The target is a FimD/PapC C-terminal domain-containing protein from Aeromonas.

Target sequence, possibly a single domain of the protein: MVAPRRGAIVKLAYETHVGQPLLLKALRQDGSAPPFGAEVVDGRGDAVAVVGQGGLIFVRGEQGTLHVQWGNEGDERCRLDYRVPRSDPAMPYQQVAARCLTPGASS

Starting nanobody, numbered sequentially along the chain: QVQLQESGGGLVQAGGSLRLSCAASGSDLVDSQVGWYRQAPGKQRELVAVIFGGLAGLADSVKGRFTISRDNAKNTVYLQMDSLRPEDTAVYYCNAIEQDGGVRQYWGQGTQVTVSS

Computed backbone of the complex, before any changes:
């Protein structure tokens, strides 16, 4: 390959930017966060993140669907859809609240 | 090819301290989500600490005792473990999720931490 890969910086001939950094604050129907350490997978089933402190999920992009899971039962998973505008260049991470919904669960 | 190498494990008495290091080669960790997991015999692997973008998270079981940090110049993530307890005994694994140009996940080989009473 042609580019130096040190940090999110420079490729020798060109750069590919797959999306802006984004912090999603996941909130379940009852207002709680998914558990720390819950697995986050995308629509293809690839693990893309893990739930951090306070329900924070770090991803790149402007929109998508995530499946958060911490067990095999239906109440041990939730679906999170997100869509955010482009971030302010002065704010390297945009934090956005996002609902993470379990089908059939009451609020 | 990204490779992660853990170090710093060993035998320590309860109440003691260890610092684990996760050094990366083949890619910078600066844009990655890096986590420390542990697995005790017969137990499922659990997330202990995670760091991304300067933000850190810790499992409730280790809050106040463990600290996760990153040294970008050394391309290394550290887990400082203080006030160790016998229940902290496990193999500790470093994990990185890199989202530059696609999603790639990497695991180290693990380092043993044994805390004696």
């Amino acid at each position: 390959m042609v580019a130096p890969r040190r940090g999110a910086i420079v490729k020798l001939a060109y750069e590919t930017h797959v999306g802006q950094p984004l912090l999603l604050k996941a909130l379940r129907q009852d207002g709680s966060a998914p558990p720390f350490g819950a697995e986050v997978v995308d629509g293809r089933g690839d693990a893309v993140a893990v739930v951090g402190q306070g329900g924070l999920i770090f991803v790149r992009g402007e929109q998508g669907t995530l499946h958060v899971q911490w067990g095999n039962e239906g109440d041990e998973r939730c679906r999170l859809d997100y869509r955010v505008p482009r971030s302010d260049p002065a704010m390297p991470y945009q934090q956005v609240a996002a609902r993470c919904l379990t089908p059939g669960a009451s609020s | 090819q990204v490779q992660l190498q853990e170090s710093g494990g060993g035998l320590v008495q309860a109440g003691g301290s260890l610092r684990l290091s996760c050094a990366a080669s083949g890619s910078d960790l600066v844009d990655s989500q890096v986590g420390w997991y542990r697995q005790a015999p017969g137990k499922q692997r659990e997330l202990v600490a995670v760091i991304f973008g300067g933000l850190a998270g810790l499992a409730d079981s280790v809050k106040g005792r463990f600290t996760i940090s990153r040294d970008n110049a050394k391309n290394t993530v550290y887990l400082q473990m203080d006030s160790l307890r016998p229940e902290d005994t496990a193999v500790y694994y470093c994990n990185a999720i890199e989202q530059d140009g696609g999603v790639r996940q990497y695991w180290g080989q693990g380092t043993q931490v044994t805390v004696s009473s």

All structures and outcomes described here are computed, and none has been measured in the laboratory.

The first trial combines A59I in CDR2 with Q99M in CDR3, and predicted affinity decreases sharply. In the starting nanobody, Ala59 rests against target Phe36, while Gln99 hydrogen-bonds to the backbone of target Val48 and Arg60 and lies against Val59 and Arg60. The variant cannot be placed reliably on the target. Methionine lacks the amide for those bonds, and isoleucine may crowd Phe36, so either mutation could be responsible. The starting sequence remains the working design.

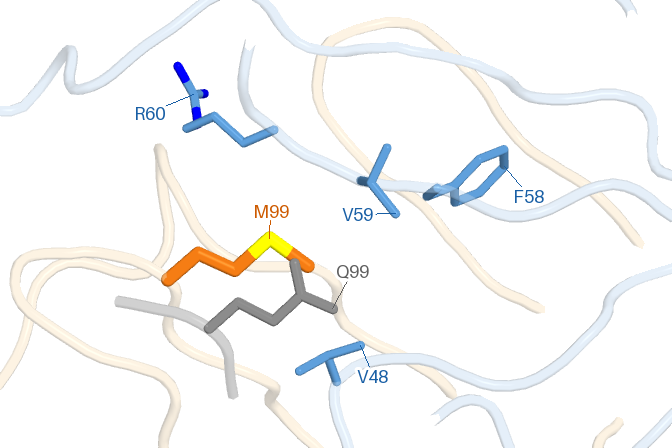
Q99M beside target Val48, Phe58, Val59 and Arg60, with the old side chain gray, the new one orange and the target's residues blue. These views use one predicted model apiece and draw its polar contacts as dashes; the text goes by what most predictions agree on, which may be fewer bonds.

With D28S in CDR1 and G53H in CDR2, the nanobody scores below the working design. Neither aspartate nor serine at position 28 touches the target consistently, and histidine loses the faint contact of Gly53 with target Tyr93. Such small differences do not explain the decline, and both mutations are dropped.

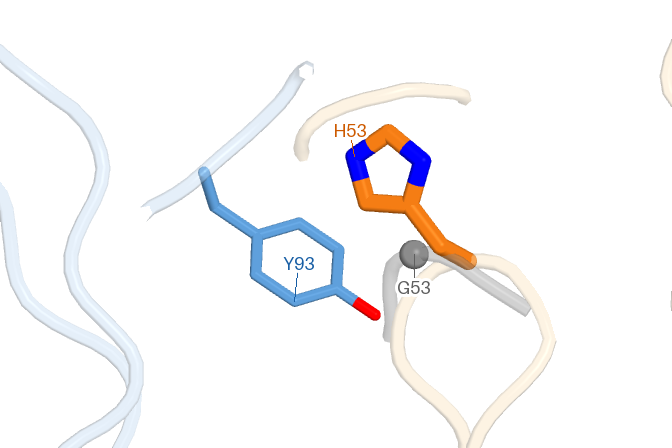
G53H shown with target Tyr93.

The next trial pairs L29S in CDR1 with L58Y in CDR2 and ranks higher. Position 29 has no stable contact before or after, and Tyr58 keeps the backbone hydrogen bond that Leu58 makes to target Gln53. The contacts leave the gain unexplained, although serine may suit a loop position outside the interface better than leucine. Both mutations enter the working design.

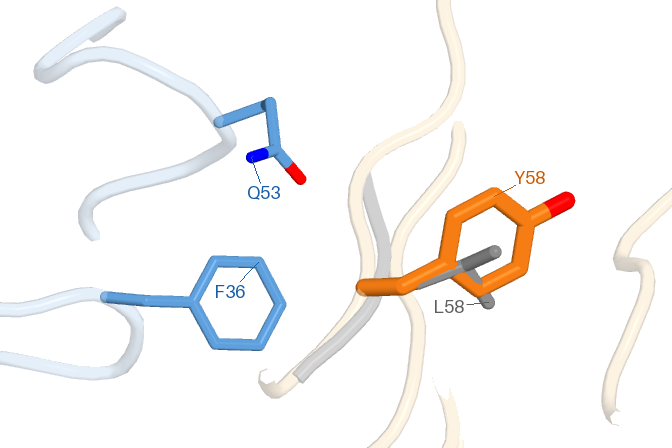
L58Y shown with target Phe36 and Gln53.

Introducing D31N in CDR1 with I97M and Q99V in CDR3 greatly decreases predicted affinity. In the working design, Asp31 lies against target Phe58 and Arg60 and forms a salt bridge with the arginine. Ile97 packs against target Val48 and Ala49, and Gln99 bonds to the backbone of Val48 and Phe58. The variant, which has no dependable binding mode, gives up a charge, a branched hydrophobic side chain and an amide at once. Their costs cannot be separated, and none of the mutations is kept.

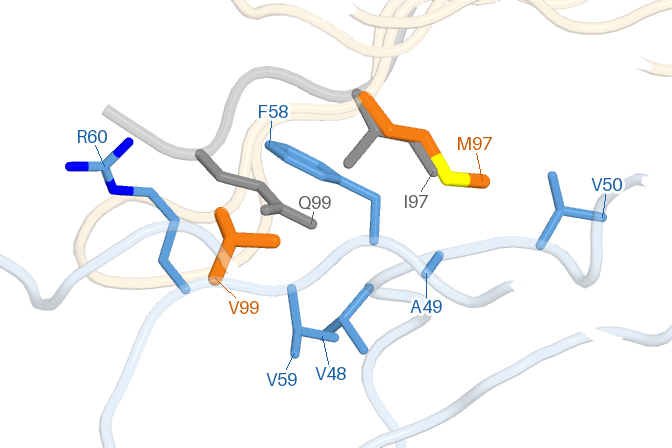
Q99V and I97M, laid onto the earlier design's pose, with target Val48, Ala49, Val50, Phe58, Val59 and Arg60.

A variant carrying Q33M in CDR1 and D100Y in CDR3 scores far below the working design. Gln33 sits against target Val50, to whose backbone it bonds in the starting model, whereas Asp100 only grazes target Val18. No reliable complex emerges after the change. Losing the amide next to a target strand is a plausible cause, but the bulky tyrosine may also matter. Both mutations are discarded.

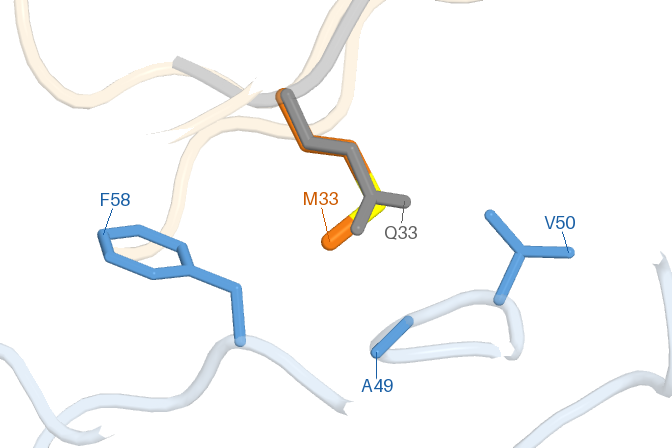
Q33M shown with target Ala49, Val50 and Phe58.

Predicted affinity increases with L55I in CDR2 and E98D in CDR3. Ile55 packs against target Leu23 just as Leu55 does, and neither acid at position 98 engages the target steadily. Both mutations preserve the chemistry while altering shape, so a subtle adjustment of the loops is possible, but the contacts reveal no cause. The pair is carried forward.

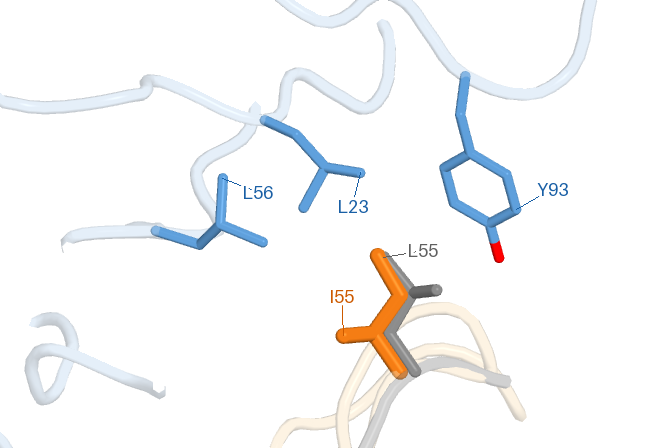
L55I shown with target Leu23, Leu56 and Tyr93.

F52I in CDR2, tried with D100H, leaves the ranking essentially unchanged. Phe52 covers a largely hydrophobic patch formed by target Leu23, Gly52, Leu56 and Phe58, and the smaller isoleucine retains only Leu56 and Phe58. Meanwhile, His100 packs against target Val18 and Arg60 and hydrogen-bonds to the arginine, and the nanobody's Gln99 gains contact with Phe58. Gains and losses may cancel, or both may be minor. The working design stays as it is.

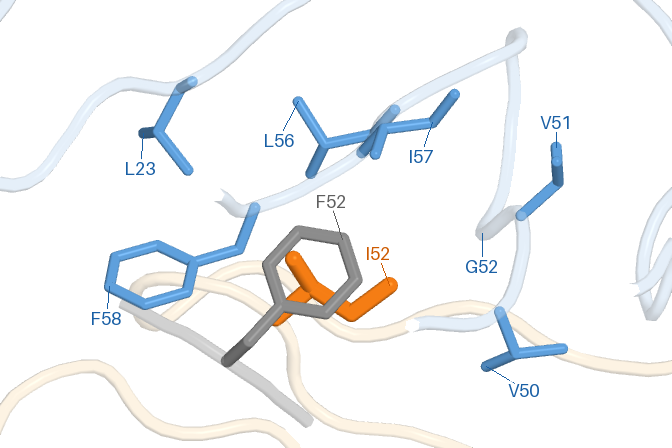
F52I among target Leu23, Val50, Val51, Gly52, Leu56, Ile57 and Phe58.

When F52L is combined with I97L, the variant ranks much lower. Its position on the target is uncertain, so neither the hydrophobic contacts of Phe52 nor those of Ile97 with target Val48 and Ala49 can be confirmed for the leucines. Both sites remain nonpolar, which suggests that shape matters at one or both: leucine is not flat like phenylalanine, and it branches farther from the backbone than isoleucine. Neither mutation is retained.

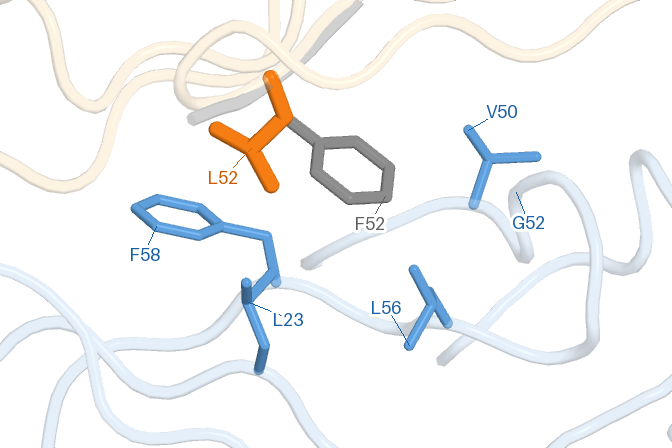
F52L, laid onto the earlier design's pose, with target Leu23, Val50, Gly52, Leu56 and Phe58.

At the same two positions, F52K and I97P bring a large decrease in predicted affinity. Again the model finds no convincing complex. Lysine would bring a charge to the patch around target Leu56 and Phe58, while proline would restrict the CDR3 backbone and shorten the side chain facing Val48 and Ala49. Either could disrupt the interface, and both are set aside.

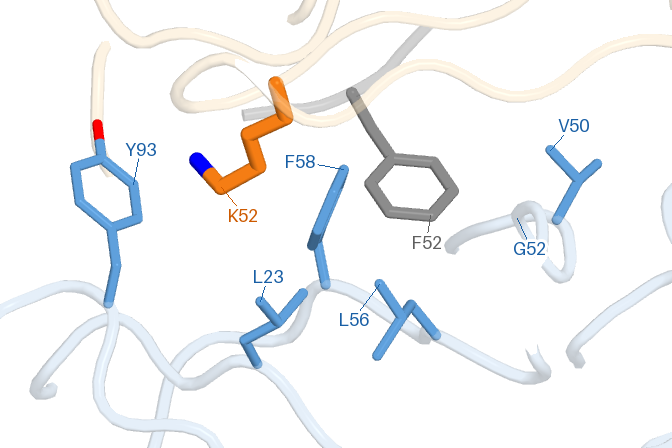
F52K shown with target Leu23, Val50, Gly52, Leu56, Phe58 and Tyr93.

The CDR2 pair F52L and A56V scores well below the working design. Here the nanobody docks differently. Leu52 meets target Ala97, Ala98 and Arg99 instead of the patch that Phe52 covers, and Val56 brushes target Gly31, whereas Ala56 brushes Gln53. Both variants containing Leu52 thus fare poorly, which hints that leucine fits this site badly, though each carries a second mutation. The working design is unchanged.

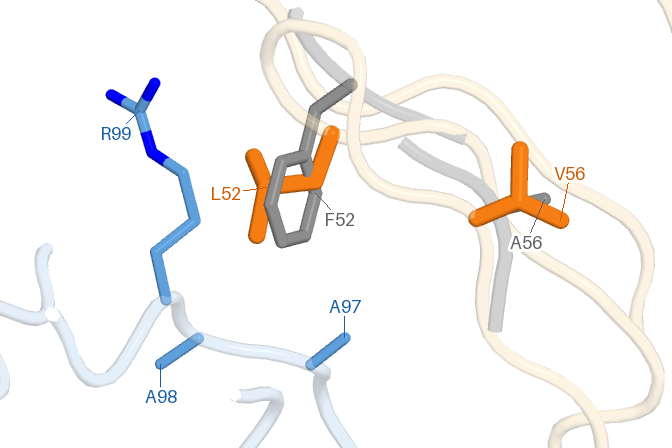
F52L and A56V, with the old binder laid onto the new pose, beside target Ala97, Ala98 and Arg99.

Making Y58F together with G101L in CDR3 lowers the ranking. Phe58 of the nanobody keeps the backbone bond to target Gln53, as expected for an interaction that does not use the side chain. Leu101 loses the marginal contact of Gly101 with target Val18 and gains nothing lasting. The contacts do not show whether the missing hydroxyl or the added leucine is costly, and both mutations are left behind.

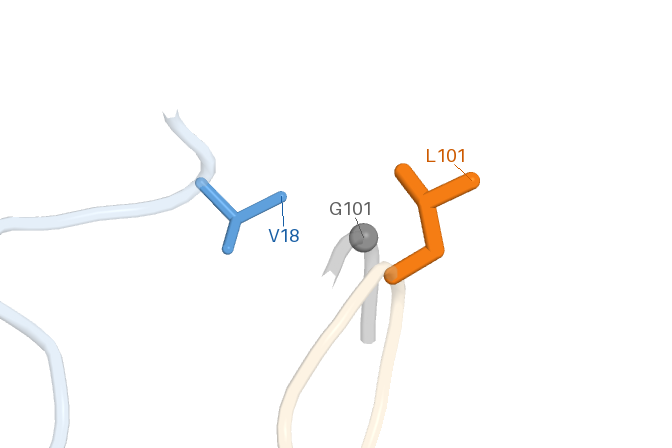
G101L, with the old binder laid onto the new pose, beside target Val18.

With D31G and D100T, predicted affinity stays about level. Glycine gives up the packing of Asp31 against target Phe58 and Arg60, along with the salt bridge, and the nanobody's Gln99 loses its bond to the Arg60 backbone. Thr100, like Asp100, merely skims target Val18. The salt bridge therefore appears dispensable, perhaps because charge pairs near solvent often yield little net benefit. With no gain, the mutations are not adopted.

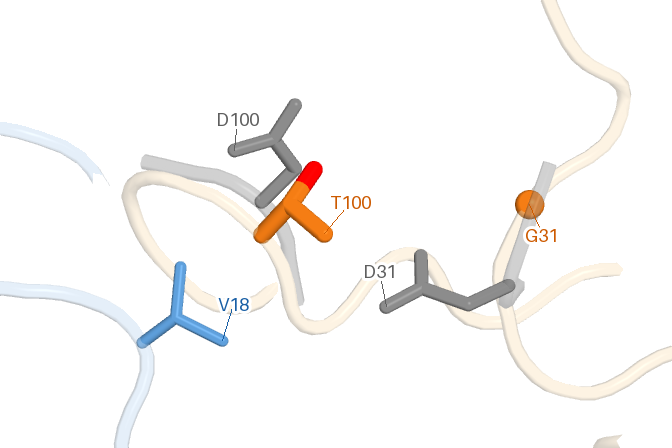
D31G and D100T, with the old binder laid onto the new pose, beside target Val18.

A trial of G57K in CDR2 and D100R ranks far lower. Gly57 lightly touches target Phe36 and Gln53, Asp100 lightly touches Val18, and the variant has no trustworthy placement. Lysine may not fit where glycine approaches the target, and arginine at position 100 could repel target Arg60. Neither explanation is tested alone, and neither mutation is kept.

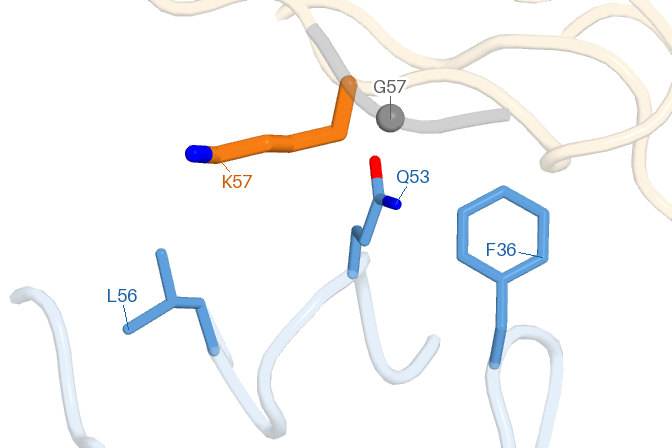
G57K shown with target Phe36, Gln53 and Leu56.

The combination of D28I, F52I and G101H scores above the working design. Ile52 gives up the contacts of Phe52 with target Leu23 and Gly52, keeps Leu56 and Phe58, and adds Val50. The nanobody's Gln99 trades packing against target Val59 for Phe58. Ile28 makes no steady contact, and His101 grazes target Tyr14 where glycine grazes Val18. Tighter packing around Phe58 may help, but the same Gln99 contact appears with F52I and D100H without a gain, so F52I cannot take the credit alone. All three mutations join the working design.

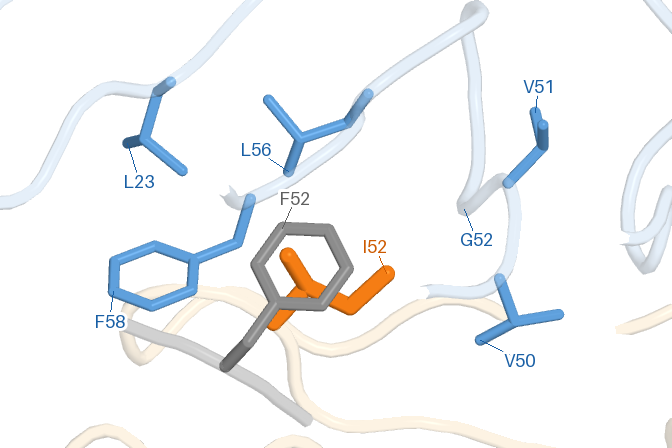
F52I among target Leu23, Val50, Val51, Gly52, Leu56 and Phe58.

Predicted affinity falls steeply with Q33I and H101M. In the working design, Gln33 packs against target Ala49 and Phe58 and hydrogen-bonds to the backbone of Val50 and Phe58. Isoleucine preserves the packing but cannot make the bonds. Met101 only exchanges a faint contact with target Tyr14 for one with Glu15, and the nanobody's Gln99 regains Val59. The lost bonds are the likeliest cause, since covering backbone polar groups without a partner is costly, and this reading also fits the Q33M variant. Both mutations are rejected.

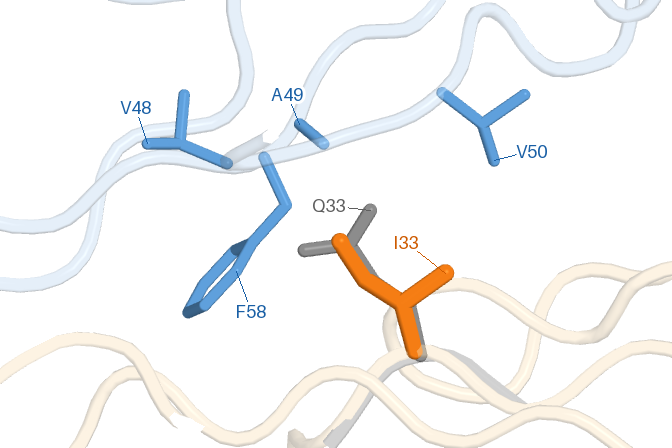
Q33I shown with target Val48, Ala49, Val50 and Phe58.

Combining G57A with the CDR3 mutations I97L and V103I gives a much lower rank. Ile97 and Val103 both pack against target Val48, with Ile97 also reaching Ala49, and Gly57 sits lightly against Phe36 and Gln53. Although each change is modest, the variant cannot be docked with confidence. These sites may leave little room for an added methyl group or a shifted branch, but the responsible mutation is unknown. None is carried forward.

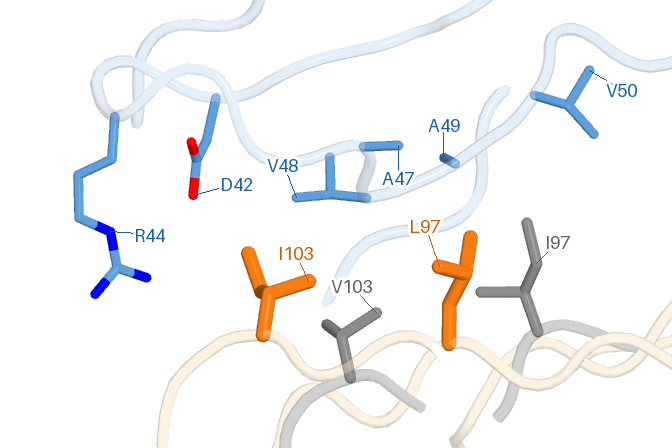
I97L and V103I shown with target Asp42, Arg44, Ala47, Val48, Ala49 and Val50.

The best design overall carries D28I, L29S, F52I, L55I, L58Y, E98D and G101H. It ranks far above the starting nanobody, and its interface is predicted with confidence.

Final sequence: QVQLQESGGGLVQAGGSLRLSCAASGSISVDSQVGWYRQAPGKQRELVAVIIGGIAGYADSVKGRFTISRDNAKNTVYLQMDSLRPEDTAVYYCNAIDQDHGVRQYWGQGTQVTVSS

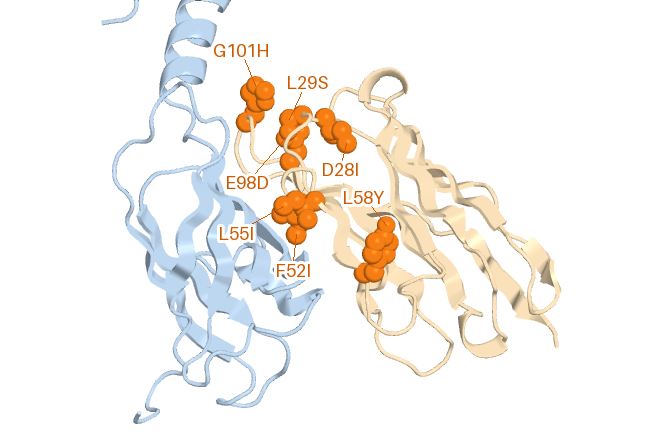
The whole final complex, with the target pale blue, the binder pale orange and the side chains that differ from the start as orange spheres.

Against this target, the predictions favor hydrophobic packing on the exposed strands, combined with amides that bond to their backbone. In the final model, the nanobody's Gln33 bonds to the backbone of target Val50 and Phe58, and Gln99 to that of Val48, Phe58 and Arg60. Every variant with a nonpolar replacement for either glutamine ranks far lower, although always with other mutations present.

Around these glutamines, the favored side chains are nonpolar and particular in shape. Ile97 and Val103 cover target Val48, and Ile52 meets target Val50, Leu56 and Phe58, with Ile55 also on Leu56. Phenylalanine is accommodated at position 52 as well. The nanobody's framework Leu47, together with its Val50 and Ala59, packs against target Phe36, while Tyr58 holds a backbone bond to Gln53. Asp31 and Asp100 both form salt bridges with target Arg60 in the final model, but an earlier design loses both aspartates at no evident cost, so they appear secondary.

With the caution that no mutation is tested alone, the predictions argue against removing either amide, replacing Ile97, placing leucine or lysine at position 52, enlarging Gly57 or Ala59, and putting arginine or tyrosine at position 100. They favor preserving this core while varying its surroundings, where modelled gains can arise with little visible change in contacts.